# Minibinder design review: a Flavobacteriales DUF7793 protein

The target is a DUF7793 domain-containing protein from a Flavobacteriales bacterium.

Target sequence: MQNDKVELPKIELDDVVITFLEDELCHFHFTNTDEEIQKDCIVELHDAIKDHKKVEKCYMIISTEPGSRMTQEARDYASSKAFDEIAKADAIIRADYSHEMAANFFIRFNRPQRPVRLFPDMDHALAWINGLRDGQDMDSKI

Starting binder: MTKKQMEYVVMLFVKYALKRNMSLKEGLEEFEEEMEKVGAPDDDAEELIKMFKKEFKKLKEEREKQ

Structure prediction before any mutation:
Amino acid sequence: MQNDKVELPKIELDDVVITFLEDELCHFHFTNTDEEIQKDCIVELHDAIKDHKKVEKCYMIISTEPGSRMTQEARDYASSKAFDEIAKADAIIRADYSHEMAANFFIRFNRPQRPVRLFPDMDHALAWINGLRDGQDMDSKI
Amino acid sequence: MTKKQMEYVVMLFVKYALKRNMSLKEGLEEFEEEMEKVGAPDDDAEELIKMFKKEFKKLKEEREKQ
């Protein structure tokens, strides 16, 4: 098929589209707003990342259609140790104020062991992630 | 905000408040702070508070039966 732009690996699942922007940078977009996102979706997402074996952990950029919701079990898995093993940090892009309330809840009360922050758009999310990467480079800079 | 979205966020904060053994007043204060932080419209905030009180009392009674 005609593809006259950058070839980015992409995985299209029923409720989420995964795009690998760089070897250690993954973007997920949740598409289903009719029903709450189930745990199985997050497990499938986890397994898809894990199957890209040369990447131990990714920085995650997370977006959604307005009105997206998650079950308790899905939130628990997303904040679990199993997910921490593949995720360095999560940058969540704000979709609407109800999503912002749910994201703030996740950050404050589910308390994942990795950094998680909310941003107004992709540019702010990328800036934050690049700052995290620069901090690591600063330690090795000579 | 749709009714489904309202029910969703209300249940998040109600279940949290009950898990932390908060009073209705304490739980509602945290919920109101979050609504202010995200800029929830006043009409939505009034309905969300009403739903929070209803669901908190219902679930607290259900928990006490166990």

Every structure here is a computed model of binder and target together, and every binding outcome is a prediction from those models, not a measurement.

## The contact face of helices 1 and 2

The starting binder is the first template. With Y8→R and E34→W, predicted binding is sharply reduced, and the model cannot place the binder reliably. In the template, Y8 lies against the target's R69 and M70 and hydrogen-bonds to R75 and the M70 backbone, while E34 touches M101 and hydrogen-bonds to N104. An arginine among target arginines could be repelled, and tryptophan may be too bulky, but their effects cannot be separated.

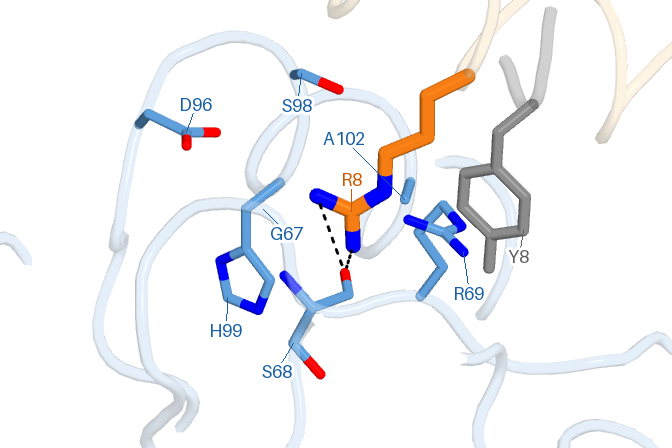
Y8→R near the target's R69, D96 and S98, with the old side chain gray, the new one orange and target residues blue. Throughout, dashed lines are the polar contacts of just the one model drawn; the text follows the consensus of the predictions, so the two can differ.

The variant with F13→L and E34→L also scores far below the template. L13 still meets the target's F105, and L34 reaches M101 and N104 but cannot hydrogen-bond. The binder's K37 takes up bonding to N104 and its E33 pairs with R108, while Y8 loses its packing against M70. The new polar contacts apparently do not compensate.

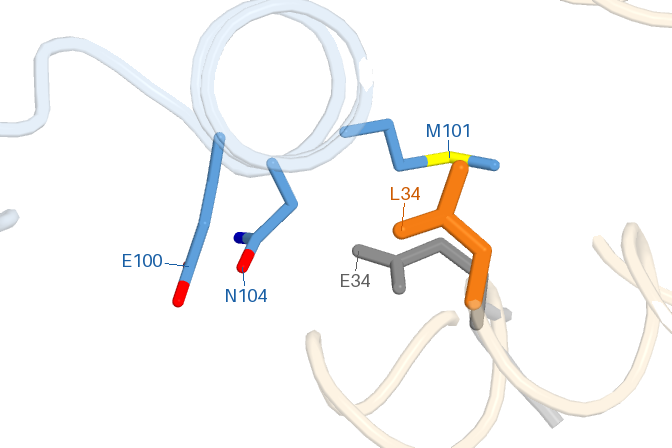
E34→L beside the target's E100, M101 and N104.

E36→I, in helix 2, leaves predicted binding essentially unchanged. Neither side chain makes lasting contact with the target, which probably explains the indifference.

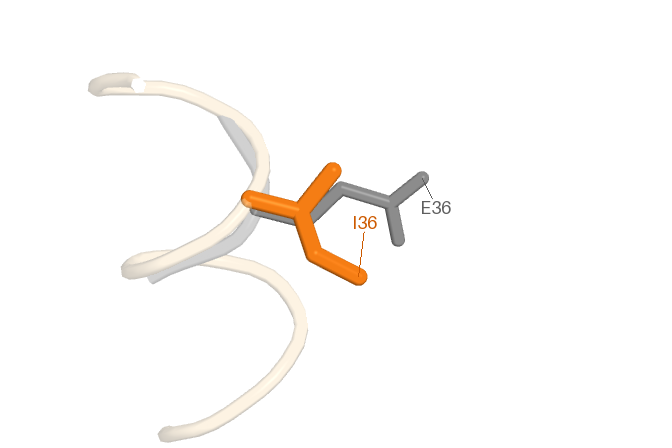
E36→I, with no target residue near enough to draw.

With K4→R, in helix 1, the modelled interface is about as good as before. Arginine adds a hydrogen bond to the backbone of the target's D34 but, like lysine, holds a positive charge against R69. The template keeps K4.

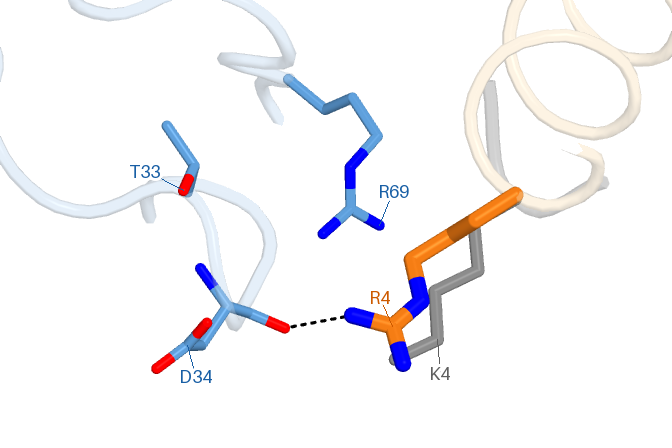
K4→R near the target's T33, D34 and R69.

Combining V9→K and V38→I makes the binder far less likely to bind, by the model, which finds no dependable arrangement. V9 in helix 1 normally rests on the target's S98 and M101, and V38 in helix 2 on Y97, E100 and M101. Burying a lysine seems the likelier problem, although the isoleucine is not tested alone.

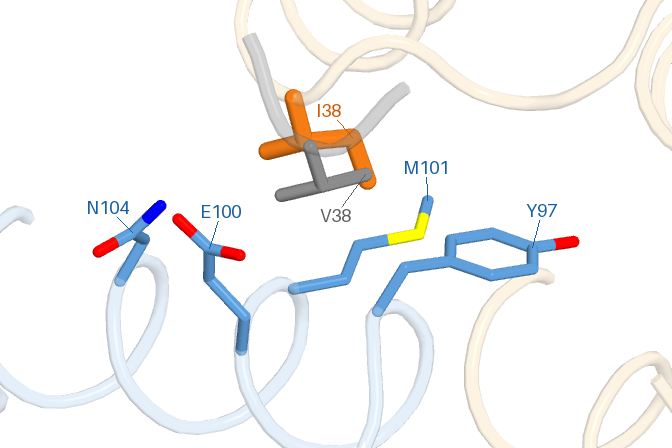
V38→I among the target's Y97, E100, M101 and N104.

L12→R alone greatly reduces predicted binding and leaves the binder's placement uncertain. The leucine sits against the target's R75, A102 and F105. Arginine would bring charge into a largely nonpolar site, next to another positive residue, and probably pays for both.

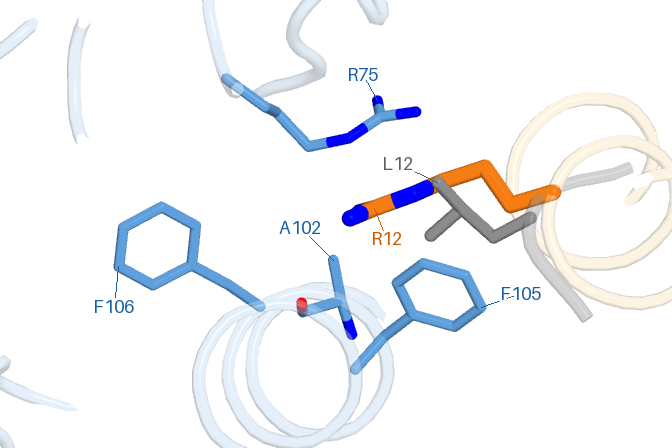
L12→R facing the target's R75, A102, F105 and F106.

The pair F13→V and M35→L scores below the template. The binder's position 13 still touches the target's F105, and position 35 still touches M101, so the contacts alone do not explain the drop. Valine may cover F105 less fully, or branched leucine may fit less well than flexible methionine.

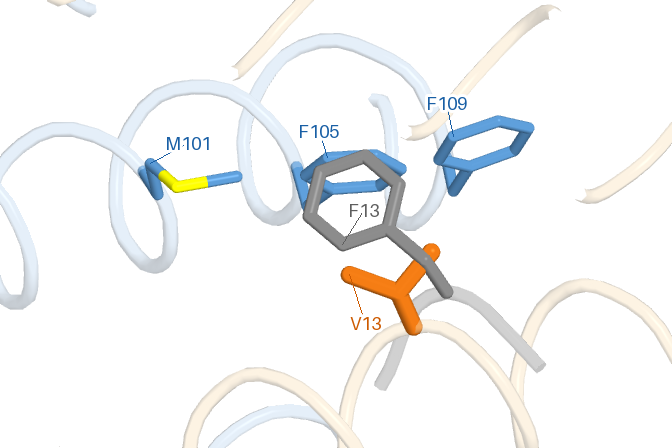
F13→V near the target's M101, F105 and F109.

## The two ends of helix 1 and their neighbours

With M1→Y and K4→F, the modelled interface deteriorates. Y1 keeps methionine's contact with the target's Y97 but loses S98, and F4 only grazes R69. Removing the charge clash at position 4 and gaining a contact between the binder's L48 and Y97 are not enough, perhaps because rigid rings fit this end poorly.

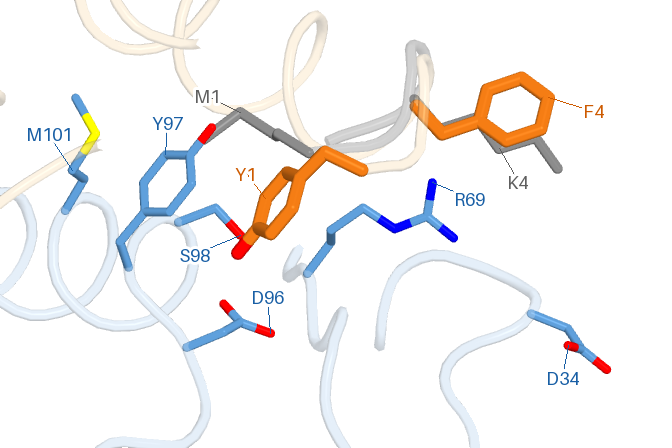
M1→Y and K4→F near the target's D34, R69, Y97 and S98.

Y16→H improves predicted binding, and this variant becomes the template. Histidine lies against the target's F105 and F109, just as tyrosine does. With the partners unchanged, the reason is uncertain, but a smaller side chain may settle more easily against these phenylalanines.

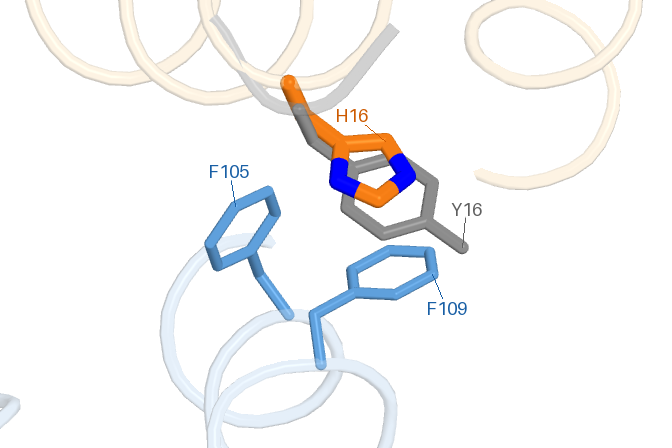
Y16→H beside the target's F105 and F109.

When helix 2 takes E30→F and E34→R, predicted binding falls steeply. F30 contacts the target's R108 and F109 but gives up glutamate's salt bridge to R108. R34 loses M101 and N104 and brings its positive charge close to R108. Replacing attraction with repulsion is a plausible cause, though neither mutation is isolated.

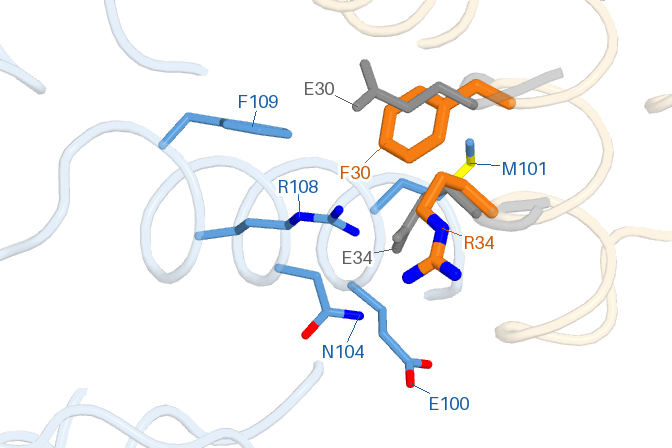
E30→F and E34→R near the target's M101, N104, R108 and F109.

K4→L with H16→I scores level with the template and is not retained. L4 removes the like charge beside the target's R69 but scarcely reaches it. I16 keeps F105 and F109, and the binder's R20 now touches F109. Unless the two mutations offset each other, position 16 does not need a ring.

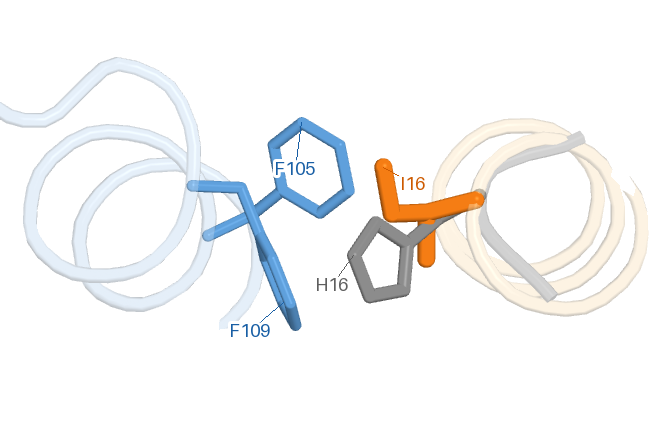
H16→I beside the target's F105 and F109.

## Around the target's Y97, M101 and F105

A40→Q, in the loop after helix 2, and D44→E, in helix 3, together leave predicted binding about where it was. Q40 reaches the target's M101 as well as Y97, whereas E44 loses aspartate's hydrogen bond and packing with Y97. The binder's Y8 gains A102 and its F31 loses M101, so gains and losses may cancel.

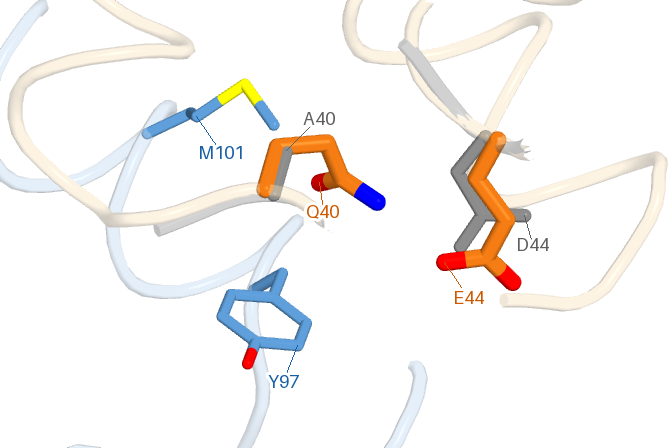
A40→Q and D44→E near the target's Y97 and M101.

F13→Y makes the binder neither more nor less likely to bind, by the model. The ring stays against the target's F105, and its hydroxyl bonds to the M101 backbone. That bond may merely repay the cost of taking the hydroxyl out of water.

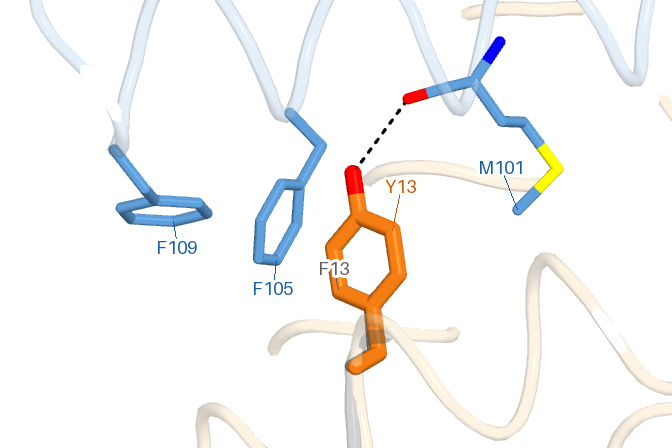
F13→Y near the target's M101, F105 and F109.

The modelled interface holds roughly steady with V9→I and L12→I. I9 keeps the target's M101 and trades S98 for A102, while I12 keeps F105 and trades A102 for R75. Hydrogen bonds from the binder's Q5 to S98 and Y8 to R75 disappear, suggesting that neither is essential while this nonpolar patch stays covered.

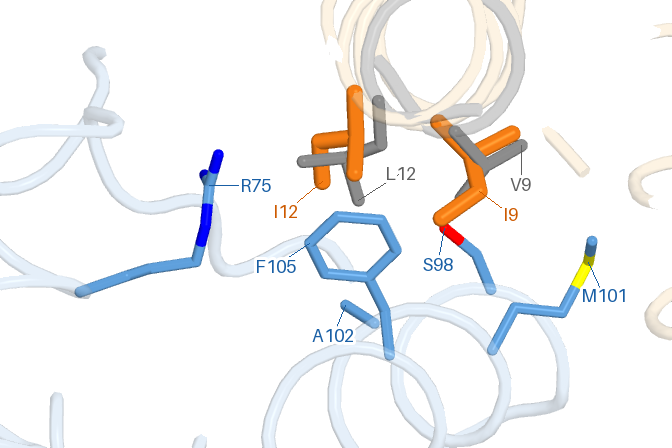
V9→I and L12→I against the target's R75, S98, M101, A102 and F105.

L12→M likewise scores on a par with the template. Methionine preserves contact with the target's A102 and F105 and extends to R75. Taken with the isoleucine and arginine variants, this suggests that nonpolar character matters more here than exact shape.

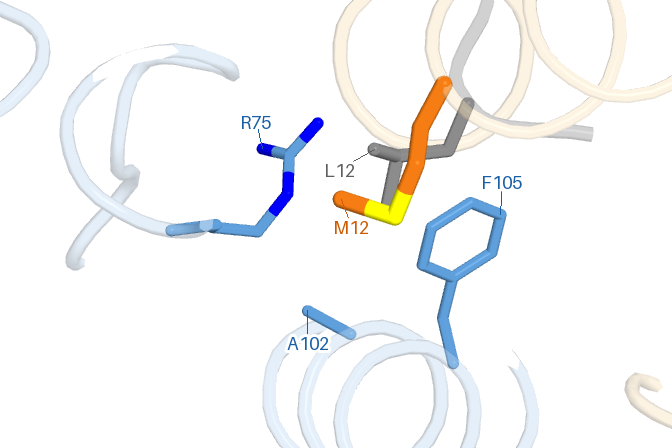
L12→M facing the target's R75, A102 and F105.

With R20→E in helix 1 and A40→V in the loop, predicted binding is improved, and both mutations enter the template. Position 20 has no persistent target contact before or after, and V40 touches the target's Y97 as alanine does. The binder's Y8 gains A102, while D44 leaves Y97 and Q5 loses its bond to S98. Valine may cover Y97 better, or glutamate may suit a target face rich in arginine, but neither can be credited separately.

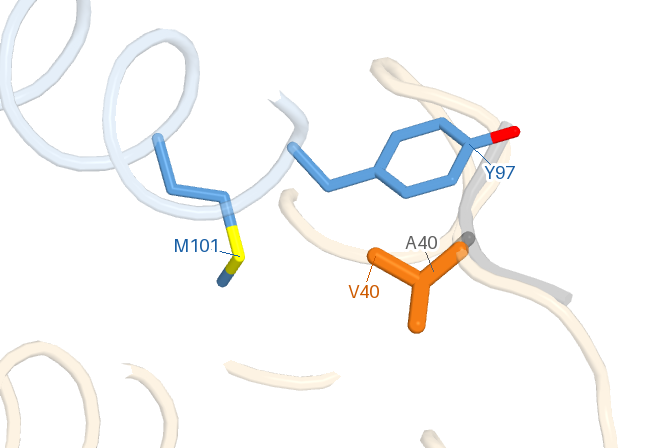
A40→V near the target's Y97 and M101.

V9→Y causes a large deterioration in the modelled interface. Tyrosine keeps the target's S98 and M101, adds A102, and hydrogen-bonds to the side chain and backbone of S98. Elsewhere, the binder's E34 gains a salt bridge to R108, but Q5 loses G67 and its hydrogen bond to D96. The large ring probably shifts helix 1 out of place despite the added contacts, so V9 stays.

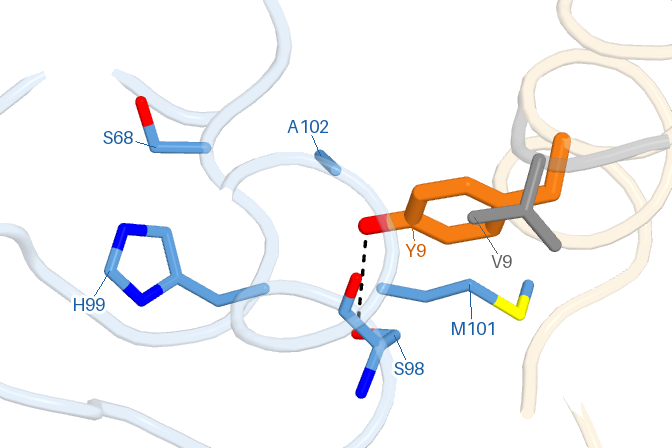
V9→Y among the target's S68, S98, H99, M101 and A102.

## The resulting interface

The best design carries Y16→H, R20→E and A40→V. Its predicted binding is far better than the starting binder's, and its interface is modelled with confidence.

Final binder: MTKKQMEYVVMLFVKHALKENMSLKEGLEEFEEEMEKVGVPDDDAEELIKMFKKEFKKLKEEREKQ

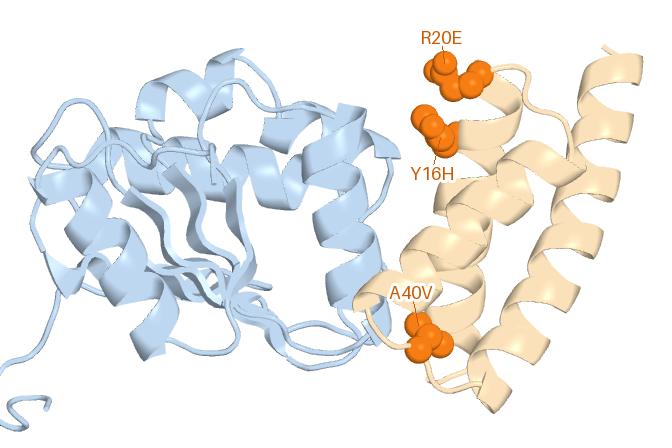
The final complex, with the target pale blue, the binder pale orange and side chains that differ from the start as orange spheres.

The predictions favor nonpolar cover over the target's M101, A102 and F105. Binder position 9 suits a compact side chain such as valine or isoleucine, and position 12 accepts leucine, isoleucine or methionine. Position 13 does well with phenylalanine or tyrosine, although smaller replacements appear only in paired mutations. Against F105 and F109, histidine is preferred to tyrosine at position 16, and isoleucine appears tolerated. The binder's F31, M35 and V38 surround M101, while M1, V40 and P41 cover Y97.

Around this core, the best model keeps the binder's Y8 against the target's R69 and M70, Q5 bonded to D96, E30 paired with R108 and E34 bonded to N104. Every variant replacing E34 scores far lower, though each carries a second mutation. E20 is worth keeping alongside V40, while positions 4, 36 and 44 appear more forgiving.

The predictions argue against a bulky ring at position 9, positive charge in the nonpolar core or beside the target's R75 and R108, and rings at positions 1 and 4 together. Added hydrogen bonds alone bring no predicted gain in these variants, so fit over the nonpolar patch deserves priority.